This site on ATP synthase subunit delta from Ruminococcus asked a binder to cover a helical patch of leucine, valine, isoleucine and cysteine while accommodating the charged side chains and largely polar loop at its edges. The starting design was a 66-residue minibinder that met this surface with two helices. All structures were computer models, and effects on binding were predicted from them rather than measured.

Target sequence: MNGAVTSYATVLLTLPNASDAVADAQQTFQNCPLLTDSLSNPTISEAEKFAVIDRIFPESLRTFLKVVCQNGQIDSILEIFSEYQALERRQRHCAHAVLEYVTPLTDAQLTAMKKMICAKTGEPEVQLELHQNPELLGGFILHIGDDEYDRSVRSAVRNMRKSLIRR

Starting binder sequence: SREERMRQLEKQLDVLQILYAAVEGAEEAARAEGGEEAERQLKELAKFKRLIEEQMEKVREEMERL

The predicted pose of the binder on its target:
């Protein structure tokens, strides 16, 4: 996978509601290899290529395709679309979690945390956001969606105080 | 279904017709520029136009068989 393909796919991921338009465009390129040949042909002017793009594709994809074409990457358009679809599937099947900590975690600790979150959520991947919070005094607080798992020293101290107070 | 295949073929033909028009535009621009490079370009564009025509014929033949 070359870096340009991933870069274009990432840009495509930022476009709102692109999934259906991309699937339709992918089919169009697959069903007509001469379309790619035309858009990559140096004898056909940029203005003509842009007119072709305007006539075939919806407005949501026109600027993207023109940029890909201008940068000489239209030969990779099917790879770009395939990578976009893979990234979009990962995003849908990726858990999101926030970890508040005092001491930065080692790579091994981060890997173990991600594995545990994947097991708890049933998702194959996790995007773990890291926030340093010295007020915890030690330990961590883990947020997975609306769930909170507080394993901080601050919480342990508060719980000890409550157990000593009869109410 | 037969109807879905027909729509796919109609779309392919529309795309090919748009490409054919773009090649004709490129030919016109090359003729206006003229010279040795333009002659080379026109030869390449003629070959490309023939490929588009061949594909349109294949699509039309499949449509007739539905």
């Amino acid at each position: 996978m070359n870096g340009a393909v991933t870069s274009y796919a990432t840009v495509l991921l930022t476009l709102p509601n692109a999934s259906d338009a991309v699937a339709d465009a992918q089919q169009t390129f697959q069903n007509c290899p001469l379309l790619t040949d035309s858009l990559s042909n140096p004898t056909i002017s940029e203005a003509e290529k842009f007119a072709v793009i305007d006539r075939i594709f919806p407005e949501s994809l026109r600027t993207f395709l023109k940029v890909v074409c201008q940068n000489g990457q239209i030969d990779s358009i099917l790879e770009i679309f395939s990578e976009y679809q893979a990234l979009e599937r990962r995003q849908r099947h990726c858990a999101h979690a926030v970890l508040e900590y005092v001491t930065p975690l080692t790579d091994a600790q981060l890997t173990a945390m991600k594995k545990m979150i994947c097991a708890k959520t049933g998702e194959p991947e996790v995007q773990l956001e890291l926030h340093q919070n010295p007020e915890l005094l030690g330990g961590f607080i883990l947020h997975i969606g609306d769930d909170e798992y507080d394993r901080s020293v601050r919480s342990a101290v508060r719980n000890m105080r409550k157990s000593l107070i009869r109410r | 279904s037969r109807e879905e295949r027909m729509r796919q073929l109609e779309k392919q033909l529309d795309v090919l017709q748009i490409l054919y028009a773009a090649v004709e535009g490129a030919e016109e621009a090359a003729r206006a520029e003229g010279g040795e490079e333009a002659e080379r370009q026109l030869k390449e564009l003629a070959k490309f136009k023939r490929l588009i025509e061949e594909q349109m014929e294949k699509v039309r033949e499949e449509m007739e068989r539905l």

The binder's first helix laid Val15, Leu16, Ile18 and Leu19 against the patch, while the second ran from target Leu34 to the loop at target Thr43. Each trial modified the best design so far, called the template.

## Trial 1: position 51

The substitution of leucine 51 to glutamate altered a second-helix residue that only grazed target Leu34. Predicted affinity rose, and the variant became the template. Glu51 was just as peripheral, so contacts did not explain the gain, although a charge may suit a partly exposed position.

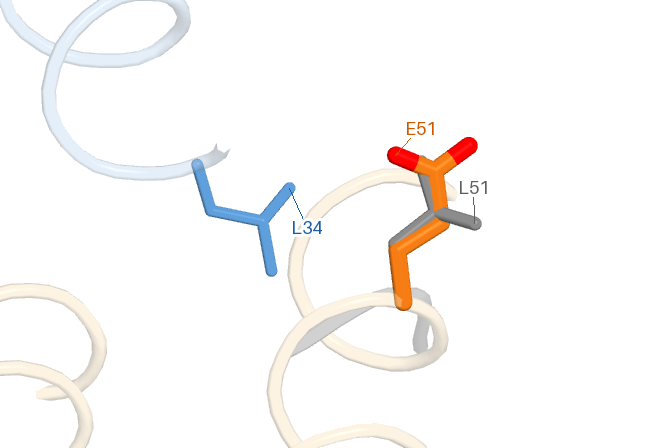
Leucine 51 to glutamate beside target Leu34, with the old side chain gray, the new one orange and target residues blue. Throughout, dashed lines are the polar contacts of just the one model drawn; the discussion ignores those that don't recur across predictions.

## Trial 2: position 19

Changing leucine 19 to histidine replaced a side chain nestled against target Leu34, Leu35 and Val52. This was predicted to weaken binding greatly, and the template kept leucine. No reliable pose emerged, perhaps because a polar ring fitted poorly among these aliphatic groups.

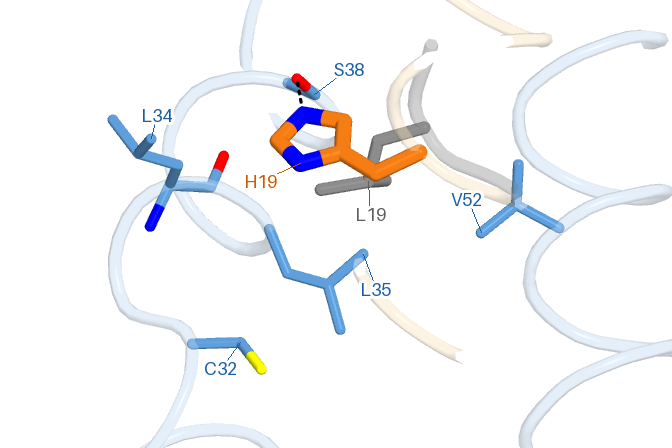
Leucine 19 to histidine among target Leu34, Leu35 and Val52.

## Trial 3: position 16

On the first helix, the residue resting on target Cys32 was changed from leucine 16 to threonine. The variant was a far poorer predicted binder and was dropped. Thr16 made no lasting contact, although binder Gln12 now reached target Cys32. The shorter, more polar side chain probably could not supply leucine's packing.

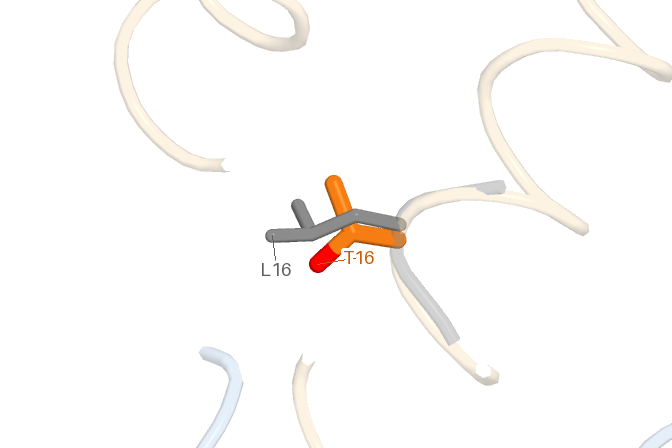
Leucine 16 to threonine, with the old binder superimposed on the new pose and no target residue near enough to draw.

## Trial 4: position 44

The substitution of glutamate 44 to glutamine neutralized a second-helix residue hydrogen-bonded to target Thr43. Predicted affinity was essentially unchanged, and the template stood. Gln44 only brushed the threonine, suggesting that the hydrogen bond contributed little.

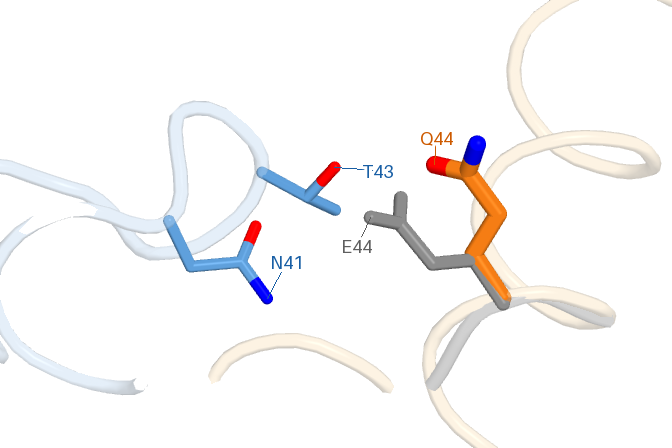
Glutamate 44 to glutamine near target Asn41 and Thr43.

## Trial 5: position 18

This trial changed isoleucine 18 to methionine, where the first helix pressed against target Val52, Arg55 and Ile56. Predicted affinity fell sharply, so isoleucine stayed. The variant could not be placed with confidence. A flexible, unbranched chain may have lacked the shape needed to seat this helix.

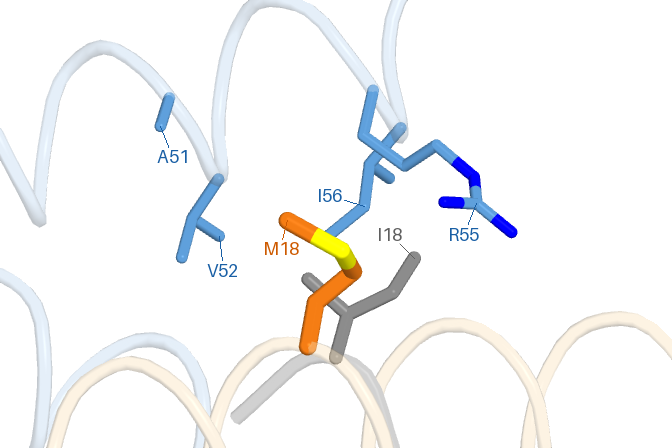
Isoleucine 18 to methionine beside target Val52, Arg55 and Ile56.

## Trial 6: position 19

The contact with target Leu34, Leu35 and Val52 was varied again, from leucine 19 to tyrosine. The substitution was predicted to destabilize the complex severely and was discarded. As with histidine, no dependable pose was found, consistent with a site intolerant of bulky rings bearing polar atoms.

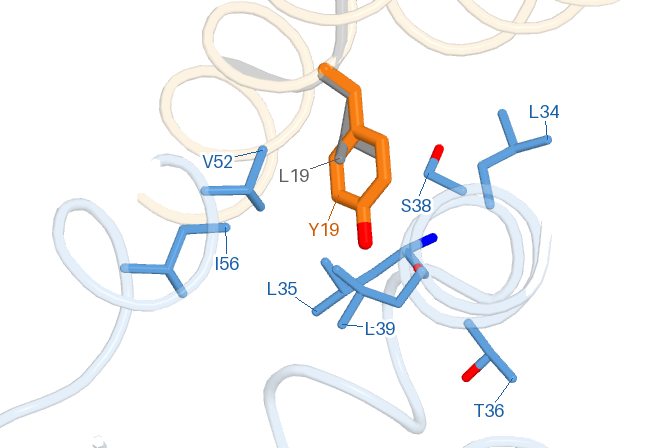
Leucine 19 to tyrosine, superimposed on the earlier design's pose, among target Leu34, Leu35, Ser38 and Val52.

## Trial 7: positions 48 and 52

Two second-helix substitutions came together, phenylalanine 48 to tyrosine and isoleucine 52 to leucine. Phe48 had lain across target Leu34, Asp37 and Ser38, while Ile52 scarcely reached Leu34. The pair gave a poorer predicted binder and was not kept. Tyr48 contacted target Asn41 instead, and Leu52 settled against target Leu34. The added hydroxyl may have redirected the ring, but neither substitution was tested alone.

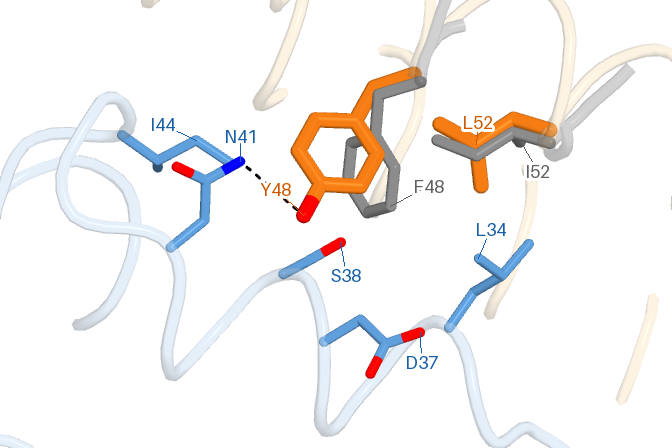
Phenylalanine 48 to tyrosine and isoleucine 52 to leucine near target Leu34, Asp37, Ser38 and Asn41.

## Trial 8: position 51

Changing glutamate 51 to isoleucine returned a hydrophobic group to a position in glancing contact with target Leu34. Predicted affinity fell, and glutamate remained. Ile51 did pack against that leucine, but with leucine and isoleucine both trailing glutamate, position 51 appeared to prefer a polar side chain.

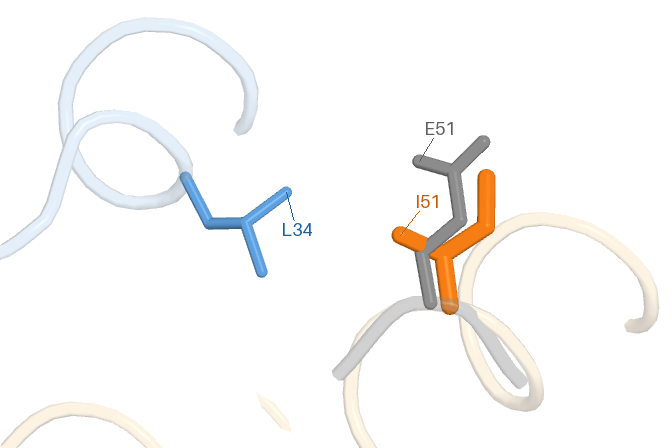
Glutamate 51 to isoleucine beside target Leu34.

## Trial 9: positions 19 and 51

This trial combined leucine 19 to valine with glutamate 51 to isoleucine. Leu19 had engaged target Leu34, Leu35 and Val52, and Glu51 had skimmed Leu34. Predicted binding stayed about level, leaving the template in place. Val19 retained only target Leu35, while target Leu34 gained contacts with binder Leu16 and Ile51 and lost that with Phe48. Since Ile51 alone was unfavorable, valine apparently compensated, perhaps by letting neighboring side chains settle differently.

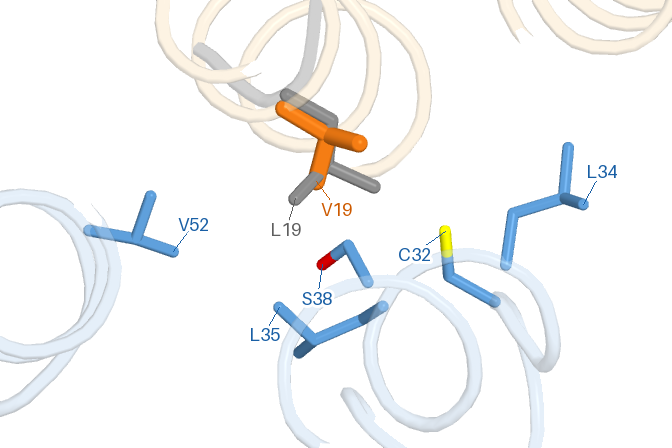
Leucine 19 to valine among target Leu34, Leu35 and Val52.

## Trial 10: positions 12 and 26

The substitutions glutamine 12 to isoleucine and alanine 26 to tyrosine altered first-helix contacts with target Asn31 and Ile44, respectively. Together they were predicted to weaken binding drastically, and neither was retained. The modelled pose was unreliable. Tyrosine may have crowded the target loop, though its effect could not be separated from that of Ile12.

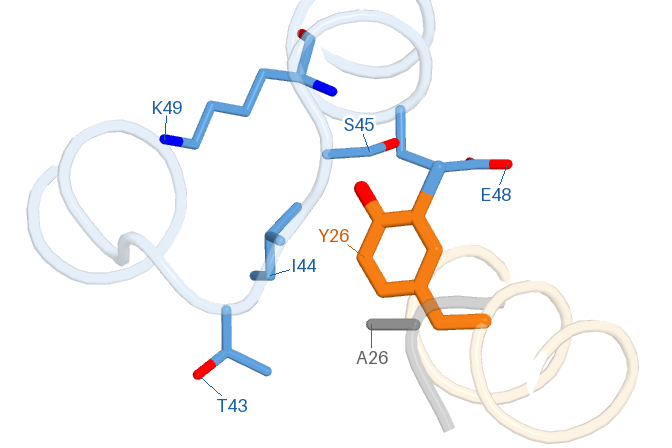
Alanine 26 to tyrosine near target Ile44, Ser45 and Glu48.

## Trial 11: position 16

Changing leucine 16 to tryptophan enlarged the side chain covering target Cys32. The result, a poorer predicted binder, was set aside. Trp16 spanned target Cys32 and Leu34, but among other shifts, binder Leu19 and Gln55 lost Leu34 and binder Val15 lost target Leu35. The large ring seemed to gain contact at its neighbors' expense.

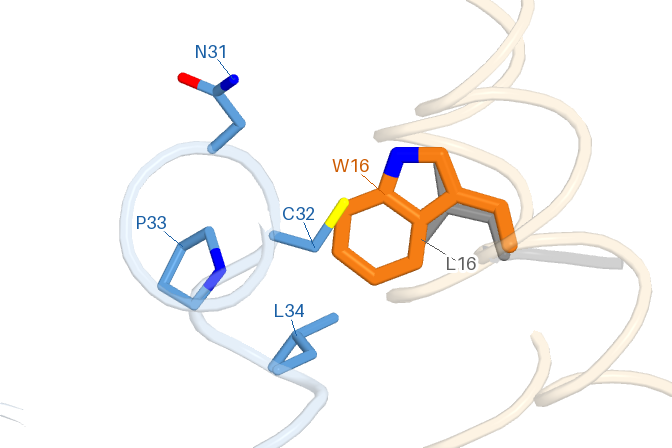
Leucine 16 to tryptophan beside target Cys32, Pro33 and Leu34.

## Trial 12: position 21

A first-helix residue at the fringe of target Arg55 was changed from alanine 21 to aspartate. There was little difference in predicted affinity, and alanine was kept. Asp21 formed a salt bridge with the arginine, while binder Val15 lost target Leu35. That loss, or the cost of stripping water from the charges, may have cancelled any benefit.

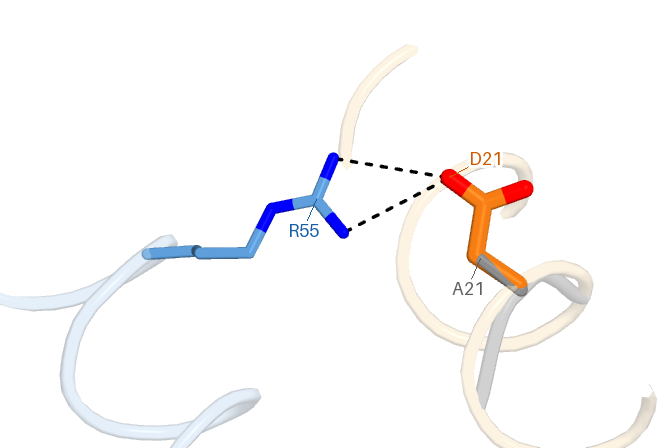
Alanine 21 to aspartate beside target Arg55.

## Trial 13: position 23

The substitution of valine 23 to leucine lengthened a first-helix side chain that hardly met target Ile44. It was predicted to destabilize the complex and was not adopted. Leu23 made fuller contact with the isoleucine, leaving the decline unexplained.

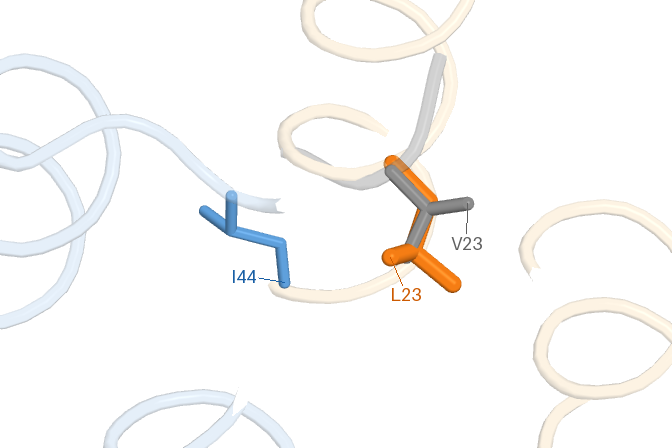
Valine 23 to leucine beside target Ile44.

## Trial 14: position 45

Where the second helix leaned on target Thr43, this trial changed leucine 45 to phenylalanine. Predicted affinity fell steeply, and the template was unchanged. Phe45 still touched the threonine, but binder Ala26 lost target Ile44 and binder Glu44 lost its hydrogen bond to Thr43. The ring may have disturbed how both helices met the loop.

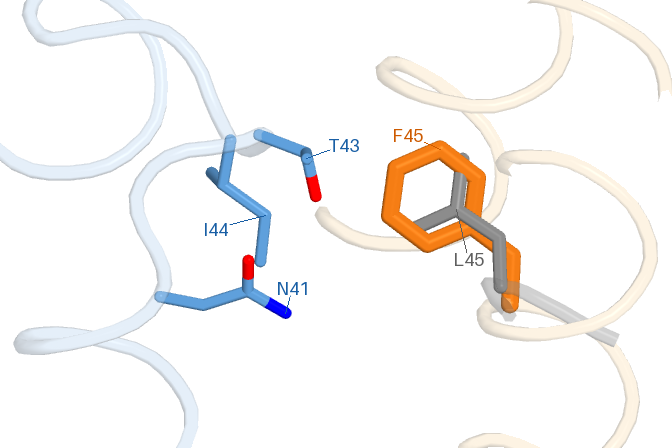
Leucine 45 to phenylalanine near target Asn41, Thr43 and Ile44.

## Trial 15: position 48

Changing phenylalanine 48 to lysine put a positive charge where a ring had covered target Leu34, Asp37 and Ser38. This was predicted to strengthen binding, and Lys48 joined Glu51 in the template. The lysine formed a salt bridge with target Asp37, and binder Glu44 gained a hydrogen bond to target Asn41. Charge pairing plausibly outweighed both the packing lost at binder Val15, Leu19 and Gln55 and the new proximity of Glu51 to the like-charged Asp37.

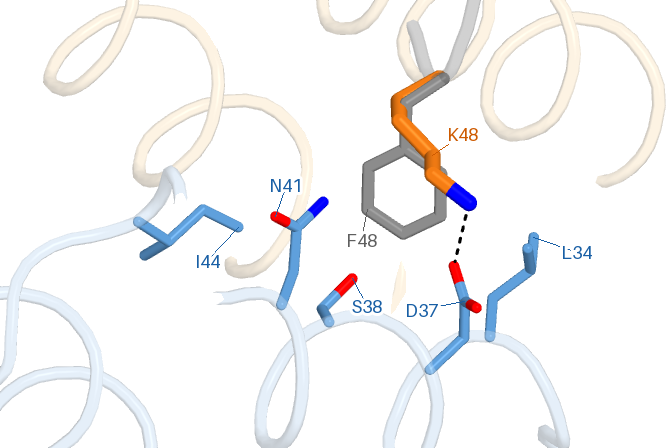
Phenylalanine 48 to lysine near target Leu34, Asp37 and Ser38.

## Trial 16: position 27

The substitution of glutamate 27 to methionine affected a first-helix residue with no persistent target contact. The variant was a poorer predicted binder, so glutamate stayed. Met27 did not engage the target either, and the contacts offered no explanation.

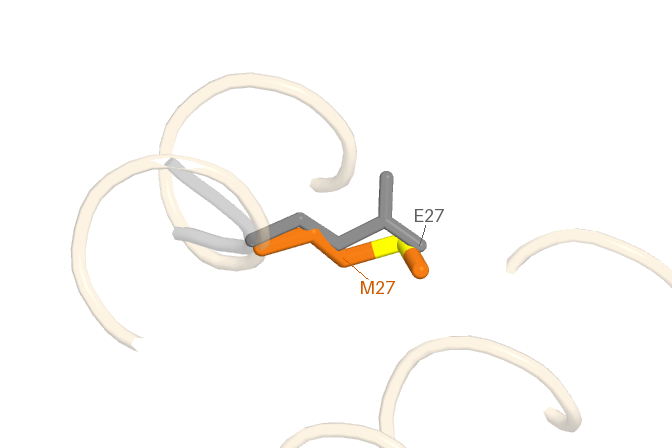
Glutamate 27 to methionine, with no target residue close enough to show.

## Trial 17: position 45

The side chain against target Thr43 was next changed from leucine 45 to proline. A large fall in predicted affinity ruled it out. Pro45 made no stable contact, and binder Gln41 and Glu44 also lost the threonine, although Gln55 regained target Leu34. Proline lacks a backbone amide hydrogen and probably distorted the second helix.

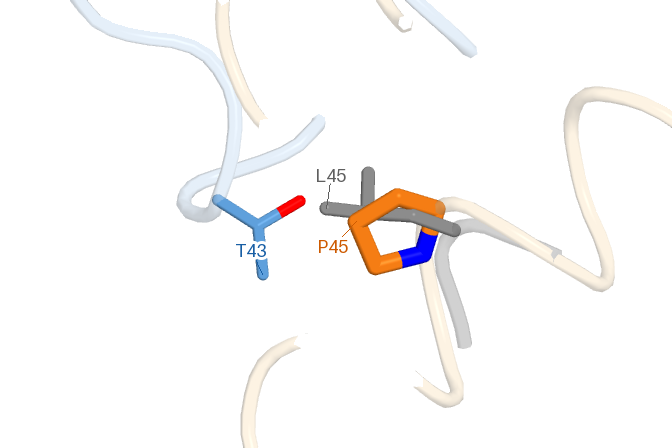
Leucine 45 to proline beside target Thr43.

## Trial 18: positions 12 and 26

This trial paired glutamine 12 to valine with alanine 26 to serine. Gln12 had contacted target Asn31, while Ala26 had touched target Ile44 and made a backbone hydrogen bond to target Glu48. The pair was predicted to stabilize the complex, and both entered the template. Val12 kept the Asn31 contact, and Ser26 hydrogen-bonded to the backbone of target Ser45. Binder Val15, Leu16 and Leu19 gained target Leu35, Leu34 and Ser38, respectively, while binder Glu44 lost its bond to target Asn41. The first helix may have seated more closely, but neither substitution could be credited alone.

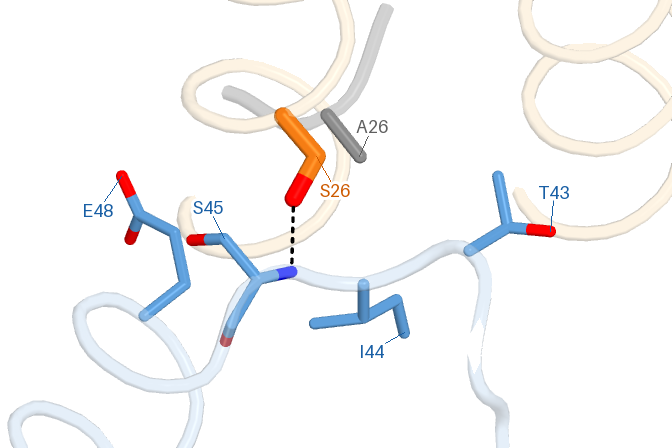
Alanine 26 to serine near target Ile44, Ser45 and Glu48.

## Trial 19: positions 11 and 26

The first helix received lysine 11 to arginine and serine 26 to arginine. Lys11 had lightly touched target Thr28, and Ser26 had bonded to the backbone of target Ser45. This much poorer predicted binder was rejected. Arg11 lay against target Ile56 and hydrogen-bonded to its backbone, while Arg26 contacted target Ile44 and formed a salt bridge with target Glu48. However, binder Ile18 and Leu19 both lost target Val52, and Leu19 also lost target Ser38, suggesting that peripheral gains came at the cost of central packing.

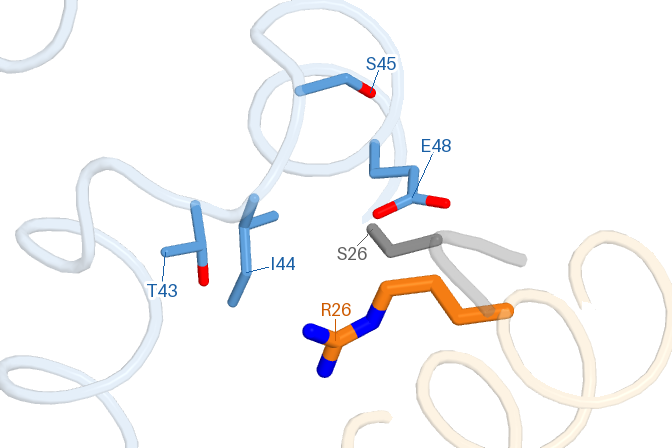
Serine 26 to arginine near target Ile44, Ser45 and Glu48.

## The resulting design

The best design came from trial 18 and was a far better predicted binder than the start, with a confidently modelled interface. It carried Val12, Ser26, Lys48 and Glu51.

Final binder sequence: SREERMRQLEKVLDVLQILYAAVEGSEEAARAEGGEEAERQLKELAKKKREIEEQMEKVREEMERL

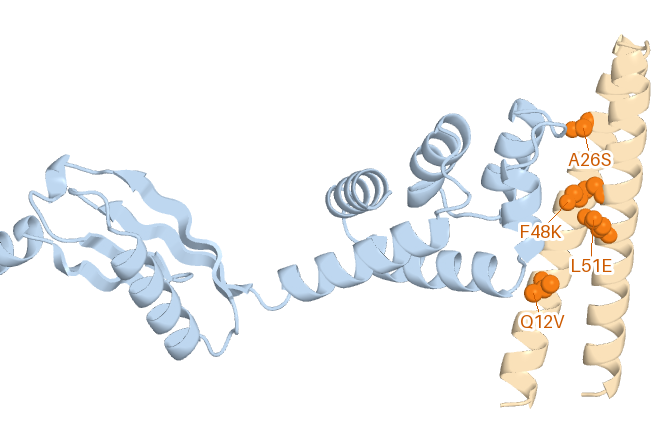
The final complex, with the target pale blue, the binder pale orange and side chains that differ from the start as orange spheres.

## What the predictions favored

The predictions favored an aliphatic core of binder Val15, Leu16, Ile18 and Leu19 over target Cys32, Leu34, Leu35, Val52 and Ile56, supported by binder Leu45 on target Thr43. Shape appeared critical: leucine outperformed threonine and tryptophan at position 16, isoleucine outperformed methionine at 18, and position 19 accepted valine in a paired substitution.

Around that core, the models preferred lysine at binder position 48, opposite target Asp37, and glutamate at 51. A small serine at 26, bonding to the loop backbone, was favored together with valine at 12. They disfavored polar rings at 19, phenylalanine or proline at 45, and both pairs that placed a large residue at 26. Extra packing or salt bridges at the margins did not by themselves ensure higher predicted affinity.